Q: What surface does the binder cover on this target, a DUF7673 domain-containing protein from Pseudomonadota? Here are the starting sequences.

Target: MRPDQMTATERAALERLLEHARGDTHQSRRVADFLLAWWNAGACGAYDLTTGWAVDEAIAEDLCVVFRLATRANSYPDTLGYGPQFEAVVRSWRPELVKEH

Starting binder: GPSGDSPPDRRFARQHLLQDERFARFIMRQEGLSPARKVKRLRRAQSRLERRLGAGSRAARIFARVVRSLERELAS

Folding the sequences together gives this model.
Amino acid sequence: MRPDQMTATERAALERLLEHARGDTHQSRRVADFLLAWWNAGACGAYDLTTGWAVDEAIAEDLCVVFRLATRANSYPDTLGYGPQFEAVVRSWRPELVKEH
Amino acid sequence: GPSGDSPPDRRFARQHLLQDERFARFIMRQEGLSPARKVKRLRRAQSRLERRLGAGSRAARIFARVVRSLERELAS
């Protein structure tokens, strides 16, 4: 999937989730876990669906939109133009992949 | 042939190979990781791909060659 094949609704939902993942709350972590399972489930962990019970409803709605996007995209976030933004989420929430302790 | 090699199966294998190649490039760019740590991450990714697709699969063999090449680069 190319960036121009993403709908405005999908783009807005993904960008809202990326902004939530920049936060430092428990919900920020749950959103980051979702995004990083798409980025690389092997390196970052698979997504636990039950964490969706512990986010605001607007976030849960955006998770559903982006799940459908990821399924139909047959590609990773960097091919949609979001490589740097997802790598920022990796640095914040999986620091062990970026630096030694 | 199509037996056991359906379009979804081929896409799955291709996408996982592409992701692991992308992950390998990401790891190589990390200035905060020692060469030894980079090798460890690359080998873990290789092992995961082999378990997922089989070590004899085309995708796993291609990635194994990528990892060996990167290991030589890190050793130089």

A: It covers a hydrophobic patch formed by the target's W39, A43, V90, L97 and V98. Around that patch lie N40, N74, Y76 and the acidic D78, E87 and E100. The 76-residue binder meets this surface with its first two helices and the loop between them. Nothing here is measured in a lab: the structures are computed, and each effect is judged from the predicted interface.

Q: With the starting binder as the baseline, what do F23L, Q30I and R37K do together?

A: They bring a large predicted loss. In the baseline, the binder's F23 rests on the target's W39, A43 and L97, Q30 on V98, and R37 on E100. The mutant has no reliable placement, so its contacts are unknown and no single edit can be blamed.

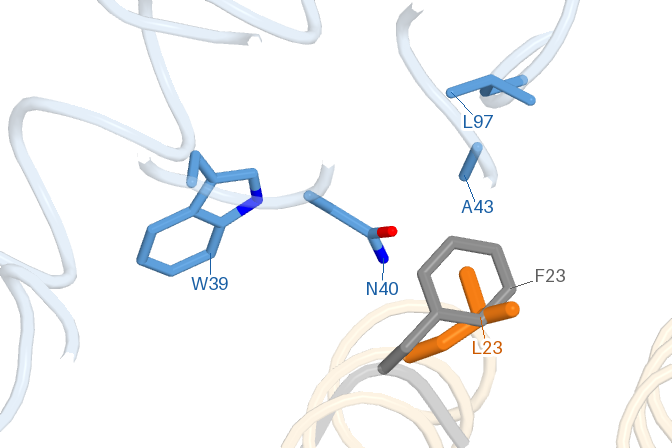
F23L near the target's W39, N40, A43 and L97, with the old side chain gray, the new one orange and target residues blue. Throughout, dashed lines are the polar contacts of just the one model drawn; the text goes by what most predictions agree on, which may be fewer bonds.

Q: What about I27V?

A: The modelled interaction is essentially unchanged. I27, in the first helix, only grazes the target's L97, and the shorter valine makes no lasting contact. The missing methyl group apparently contributes little. The baseline keeps isoleucine.

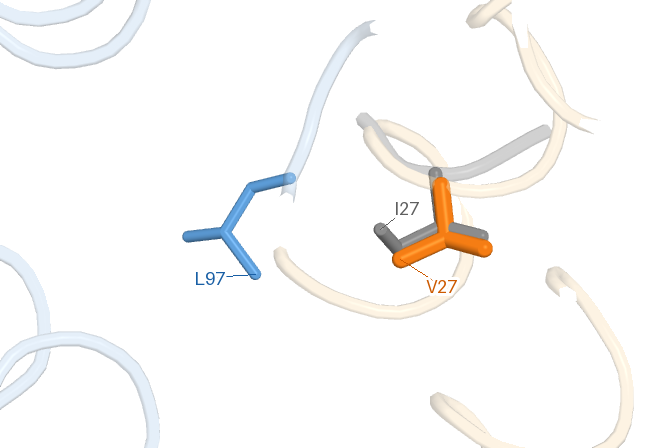
I27V beside the target's L97.

Q: And R11K?

A: This mutant is predicted to bind about as well as the baseline, which stays. Early in the first helix, R11 just brushes the target's N74, whereas lysine lies against it and forms a hydrogen bond. An added bond need not bring a gain, perhaps because it competes with water.

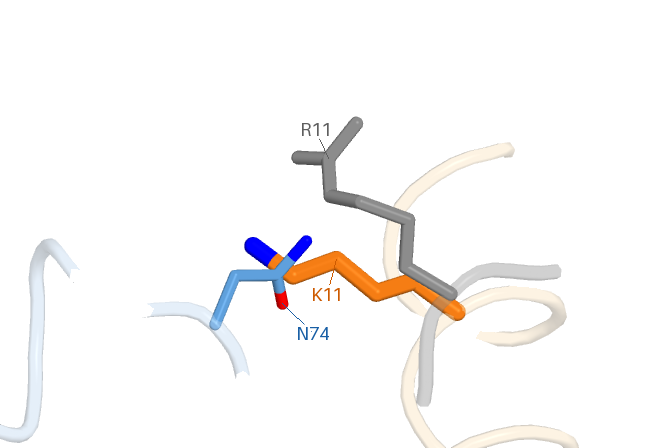
R11K beside the target's N74.

Q: How does Q19L fare?

A: There is no real predicted change, and the edit is not kept. Leucine gives up glutamine's hydrogen bond to the target's W39 backbone but still sits against N40 and Y76. Filling that space may matter more than the bond.

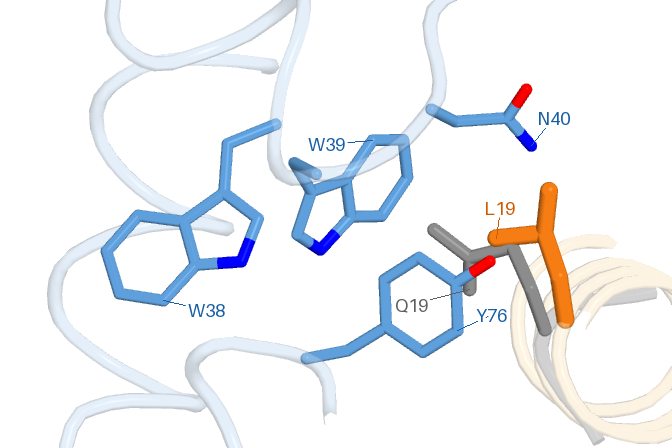
Q19L among the target's W38, W39, N40 and Y76.

Q: What happens with F23L and R29N?

A: The modelled interaction gets much weaker. In the first helix, leucine still touches the target's W39 and A43 but no longer reaches L97. The short, neutral N29 loses arginine's salt bridge to E87. New contacts from the binder's D20 to N40 and F26 to V98 do not compensate. Either edit could be responsible.

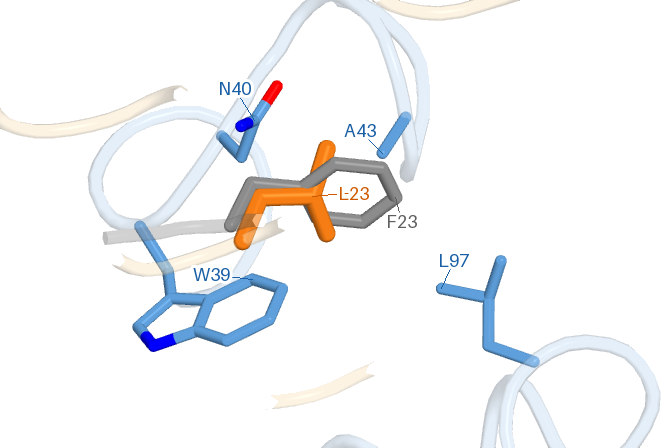
F23L with the target's W39, N40, A43 and L97.

Q: What of Q19F, S34W and R52Q?

A: The mutant is predicted to bind far worse, and its position on the target is uncertain. Bulky rings replace Q19, which bonds to the target's W39 backbone, and the loop's S34, which bonds to E100. R52, in the second helix, has no regular contact to lose. Crowding is plausible, but the edits cannot be separated.

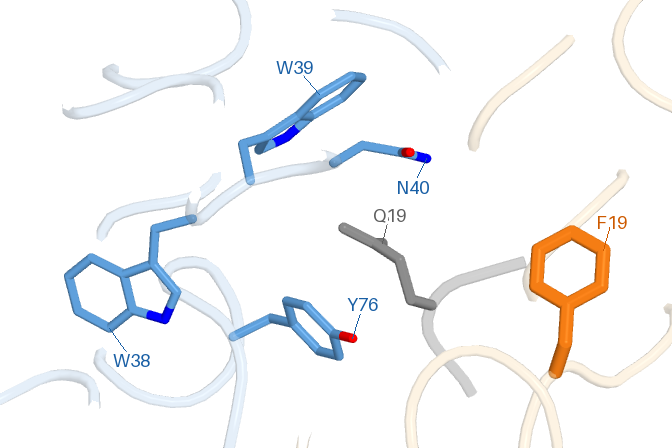
Q19F, laid onto the baseline's pose, near the target's W38, W39, N40 and Y76.

Q: And R11E with Q15A?

A: They give a predicted gain, and this mutant becomes the baseline. E11, like the arginine, only skims the target's N74. Position 15 gives up its contact and hydrogen bond with N74, and its backbone bonds to Y76 instead. The binder's L18 now meets Y76, and F26 reaches V98. A small alanine may let the first helix settle closer, though the credit belongs to the pair.

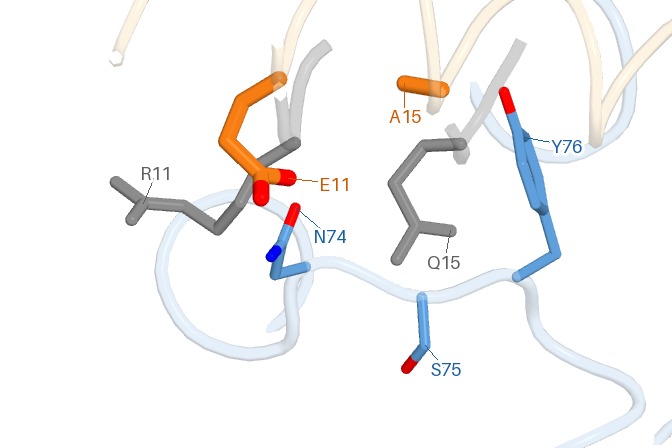
Q15A and R11E by the target's N74, S75 and Y76.

Q: What does R48D do?

A: The modelled interaction gets weaker, so the baseline stands. From the second helix, R48 lies against the target's G42 and bonds to its backbone. Aspartate hardly reaches G42, and the binder's F26 loses V98. Arginine's length and hydrogen-bond donors seem useful in this setting.

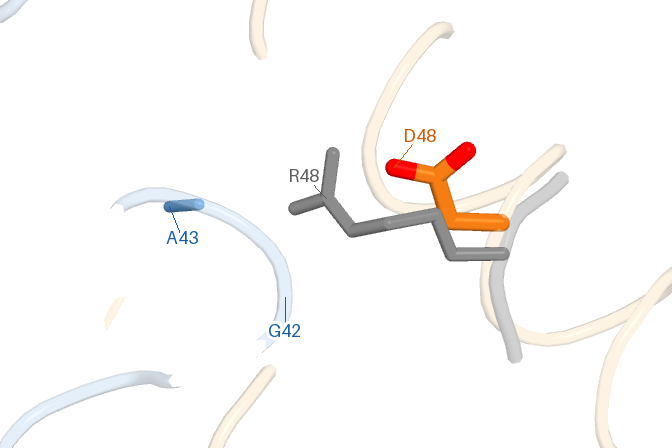
R48D near the target's G42 and A43.

Q: How about F12Q?

A: It is predicted to bind better and becomes the baseline. F12 makes no steady contact, and glutamine only grazes the target's N74. The larger changes lie further along the first helix: H16 bonds to Y76, and Q19 to D78 and the W39 backbone. Meanwhile, A15 and L18 let go of Y76, and Q19 no longer rests on N40. This exchange does not clearly explain the gain.

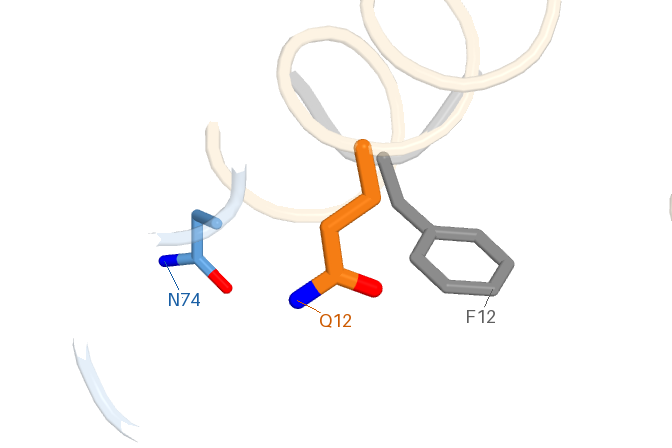
F12Q near the target's N74, with the old binder laid onto the new pose.

Q: What comes of P8Q, R41K and R48D together?

A: The modelled interaction gets stronger, and all three enter the baseline. Position 8 stays off the target. In the second helix, K41 keeps arginine's contact with the target's L97 and adds a bond to the E96 backbone, while D48 gives up G42 and A43.

The first helix also changes partners. E11 bonds to N74, and A15 and L18 regain Y76, while the bonds just gained by H16 and Q19 disappear. R48D alone is a predicted loss on the earlier baseline, so either the other edits outweigh it or its effect depends on context.

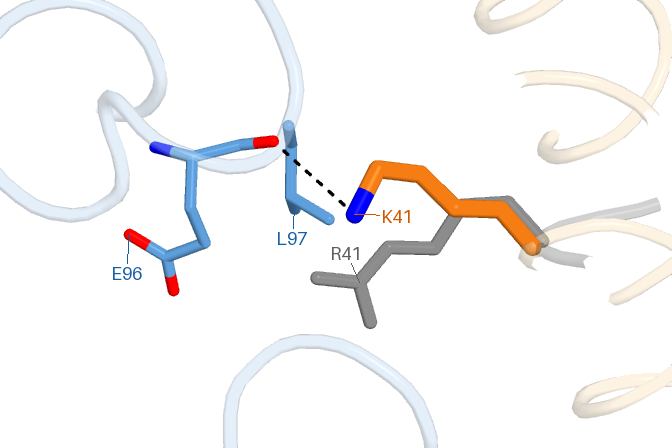
R41K beside the target's E96 and L97.

Q: What does R37N do?

A: It causes a large predicted loss, leaving no dependable pose. R37, near the start of the second helix, lies against the target's E100. A long, positive side chain suits that acidic neighbor, and asparagine probably lacks both the reach and the attraction.

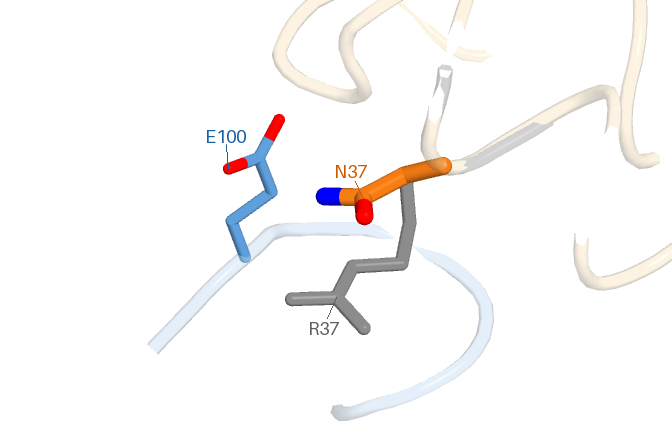
R37N, laid onto the baseline's pose, beside the target's E100.

Q: And S34L?

A: This mutant is predicted to bind much worse and cannot be placed with confidence. The loop's S34 bonds to the target's E100 through both backbone and side chain. Leucine lacks the hydroxyl and adds greasy bulk beside a charge. The same reasoning would fit the earlier mutant containing S34W.

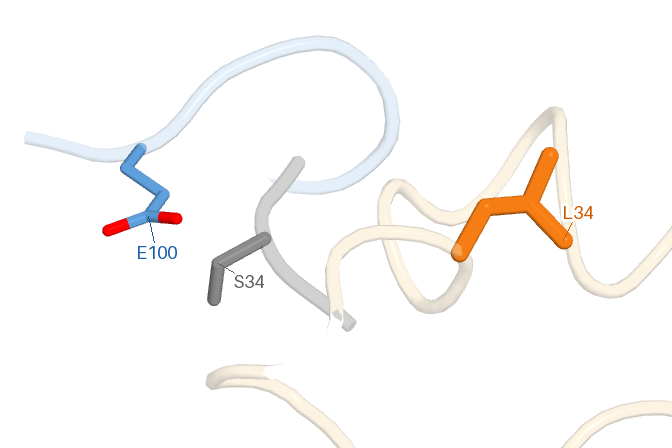
S34L, laid onto the baseline's pose, beside the target's E100.

Q: How does F26H turn out?

A: The modelled interaction gets far weaker, with no trustworthy pose. F26 extends from the first helix into the target's W39, E87, V90 and L97. Histidine keeps a ring, but a smaller, more polar one that presumably suits this largely hydrophobic site poorly.

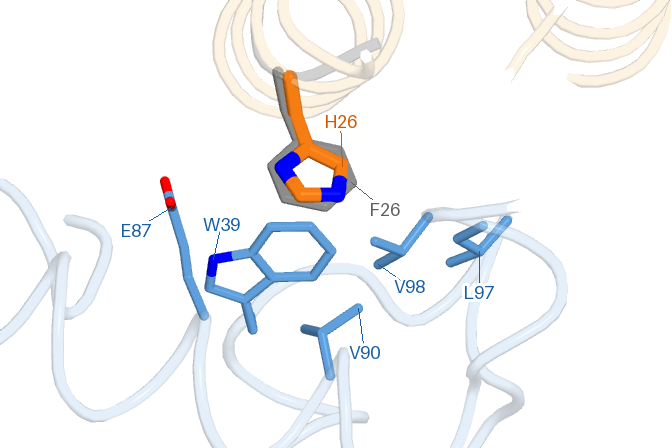
F26H, laid onto the baseline's pose, among the target's W39, E87, V90, L97 and V98.

Q: What about R29A with L33M?

A: The result is a large predicted loss. Alanine removes the salt bridge to the target's E87, and methionine in the loop keeps V98 but loses K99. The binder's G32 loses its backbone bond to E100, and F26 trades L97 for V98. Both mutants lacking R29 fare badly, which suggests the bridge matters, but each carries another edit.

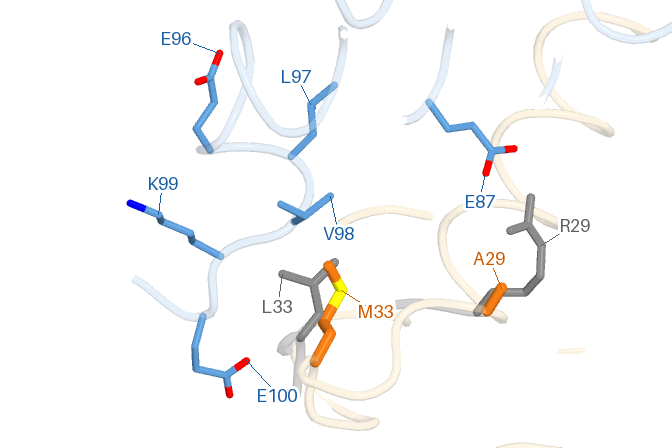
L33M and R29A near the target's E87, L97, V98, K99 and E100.

Q: What follows from L18E and F23Y?

A: The mutant is predicted to bind far worse. Charged E18 leaves the target's Y76, where leucine offers a nonpolar surface. Y23 keeps A43 but exchanges L97 for W39. The binder's E11, A15 and Q19 lose bonds to N74, Y76 and N40, respectively. New contacts from H16, Q19 and L33 do not make up for it, and neither edit is isolated.

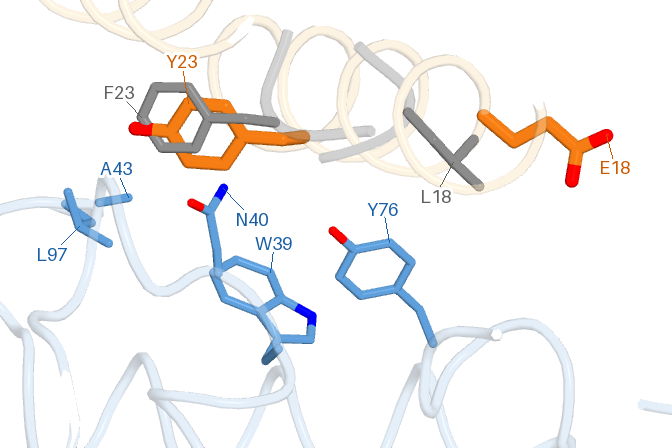
F23Y and L18E with the target's W39, N40, A43, Y76 and L97.

Q: And F26A?

A: This is a large predicted loss, with no reliable placement. Alanine removes the ring that meets the target's W39, E87, V90 and L97. Taken with F26H, this suggests the position needs both bulk and hydrophobicity.

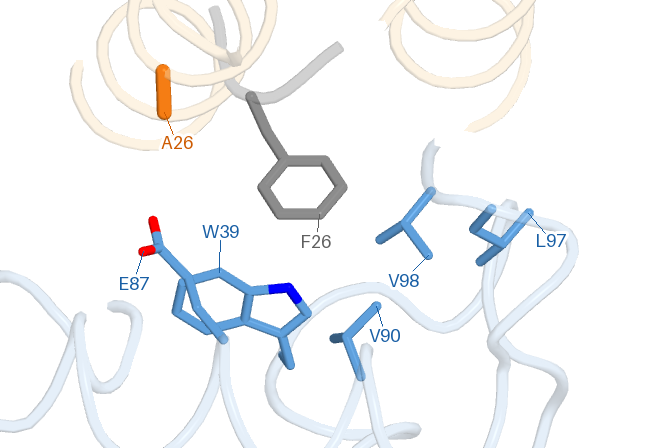
F26A, laid onto the baseline's pose, among the target's W39, E87, V90, L97 and V98.

Q: Which design comes out best overall?

A: The baseline carrying P8Q, R11E, F12Q, Q15A, R41K and R48D. It has a confidently modelled interface and is predicted to bind far better than the start.

Final binder: GPSGDSPQDREQARAHLLQDERFARFIMRQEGLSPARKVKKLRRAQSDLERRLGAGSRAARIFARVVRSLERELAS

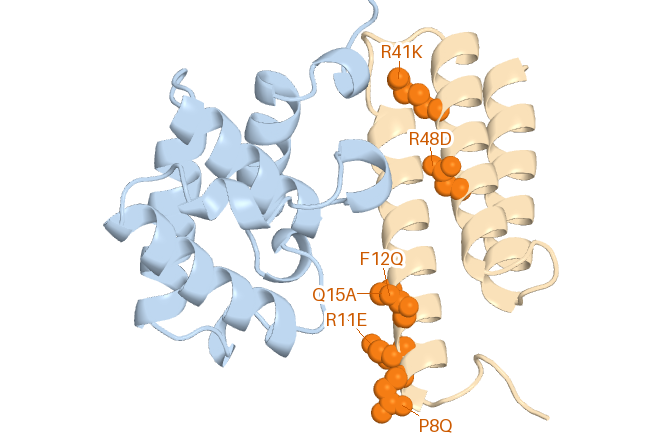
The final complex, with the target pale blue, the binder pale orange and side chains that differ from the start as orange spheres.

Q: What does this target want from a binder?

A: The predictions most clearly favor a large hydrophobic ring at binder position 26, over the target's W39, V90 and L97. Beside the target's E100, they favor a small hydrogen-bond donor at 34 and a long, positive side chain at 37.

They also support keeping F23 on the hydrophobic patch, R29 against E87, L33 along V98 and K99, and L18 on Y76, though that evidence comes from combined edits. R22 pairs with the target's D78 but is never varied.

The region facing the target's N74 and Y76 leaves more room for change. Glutamine is favored over phenylalanine at 12, E11 with a small A15 is favored as a pair, and 19 tolerates leucine. The changes to avoid are shrinking F26 or making it polar, putting hydrophobic bulk at 34, and giving 37 a short, neutral side chain.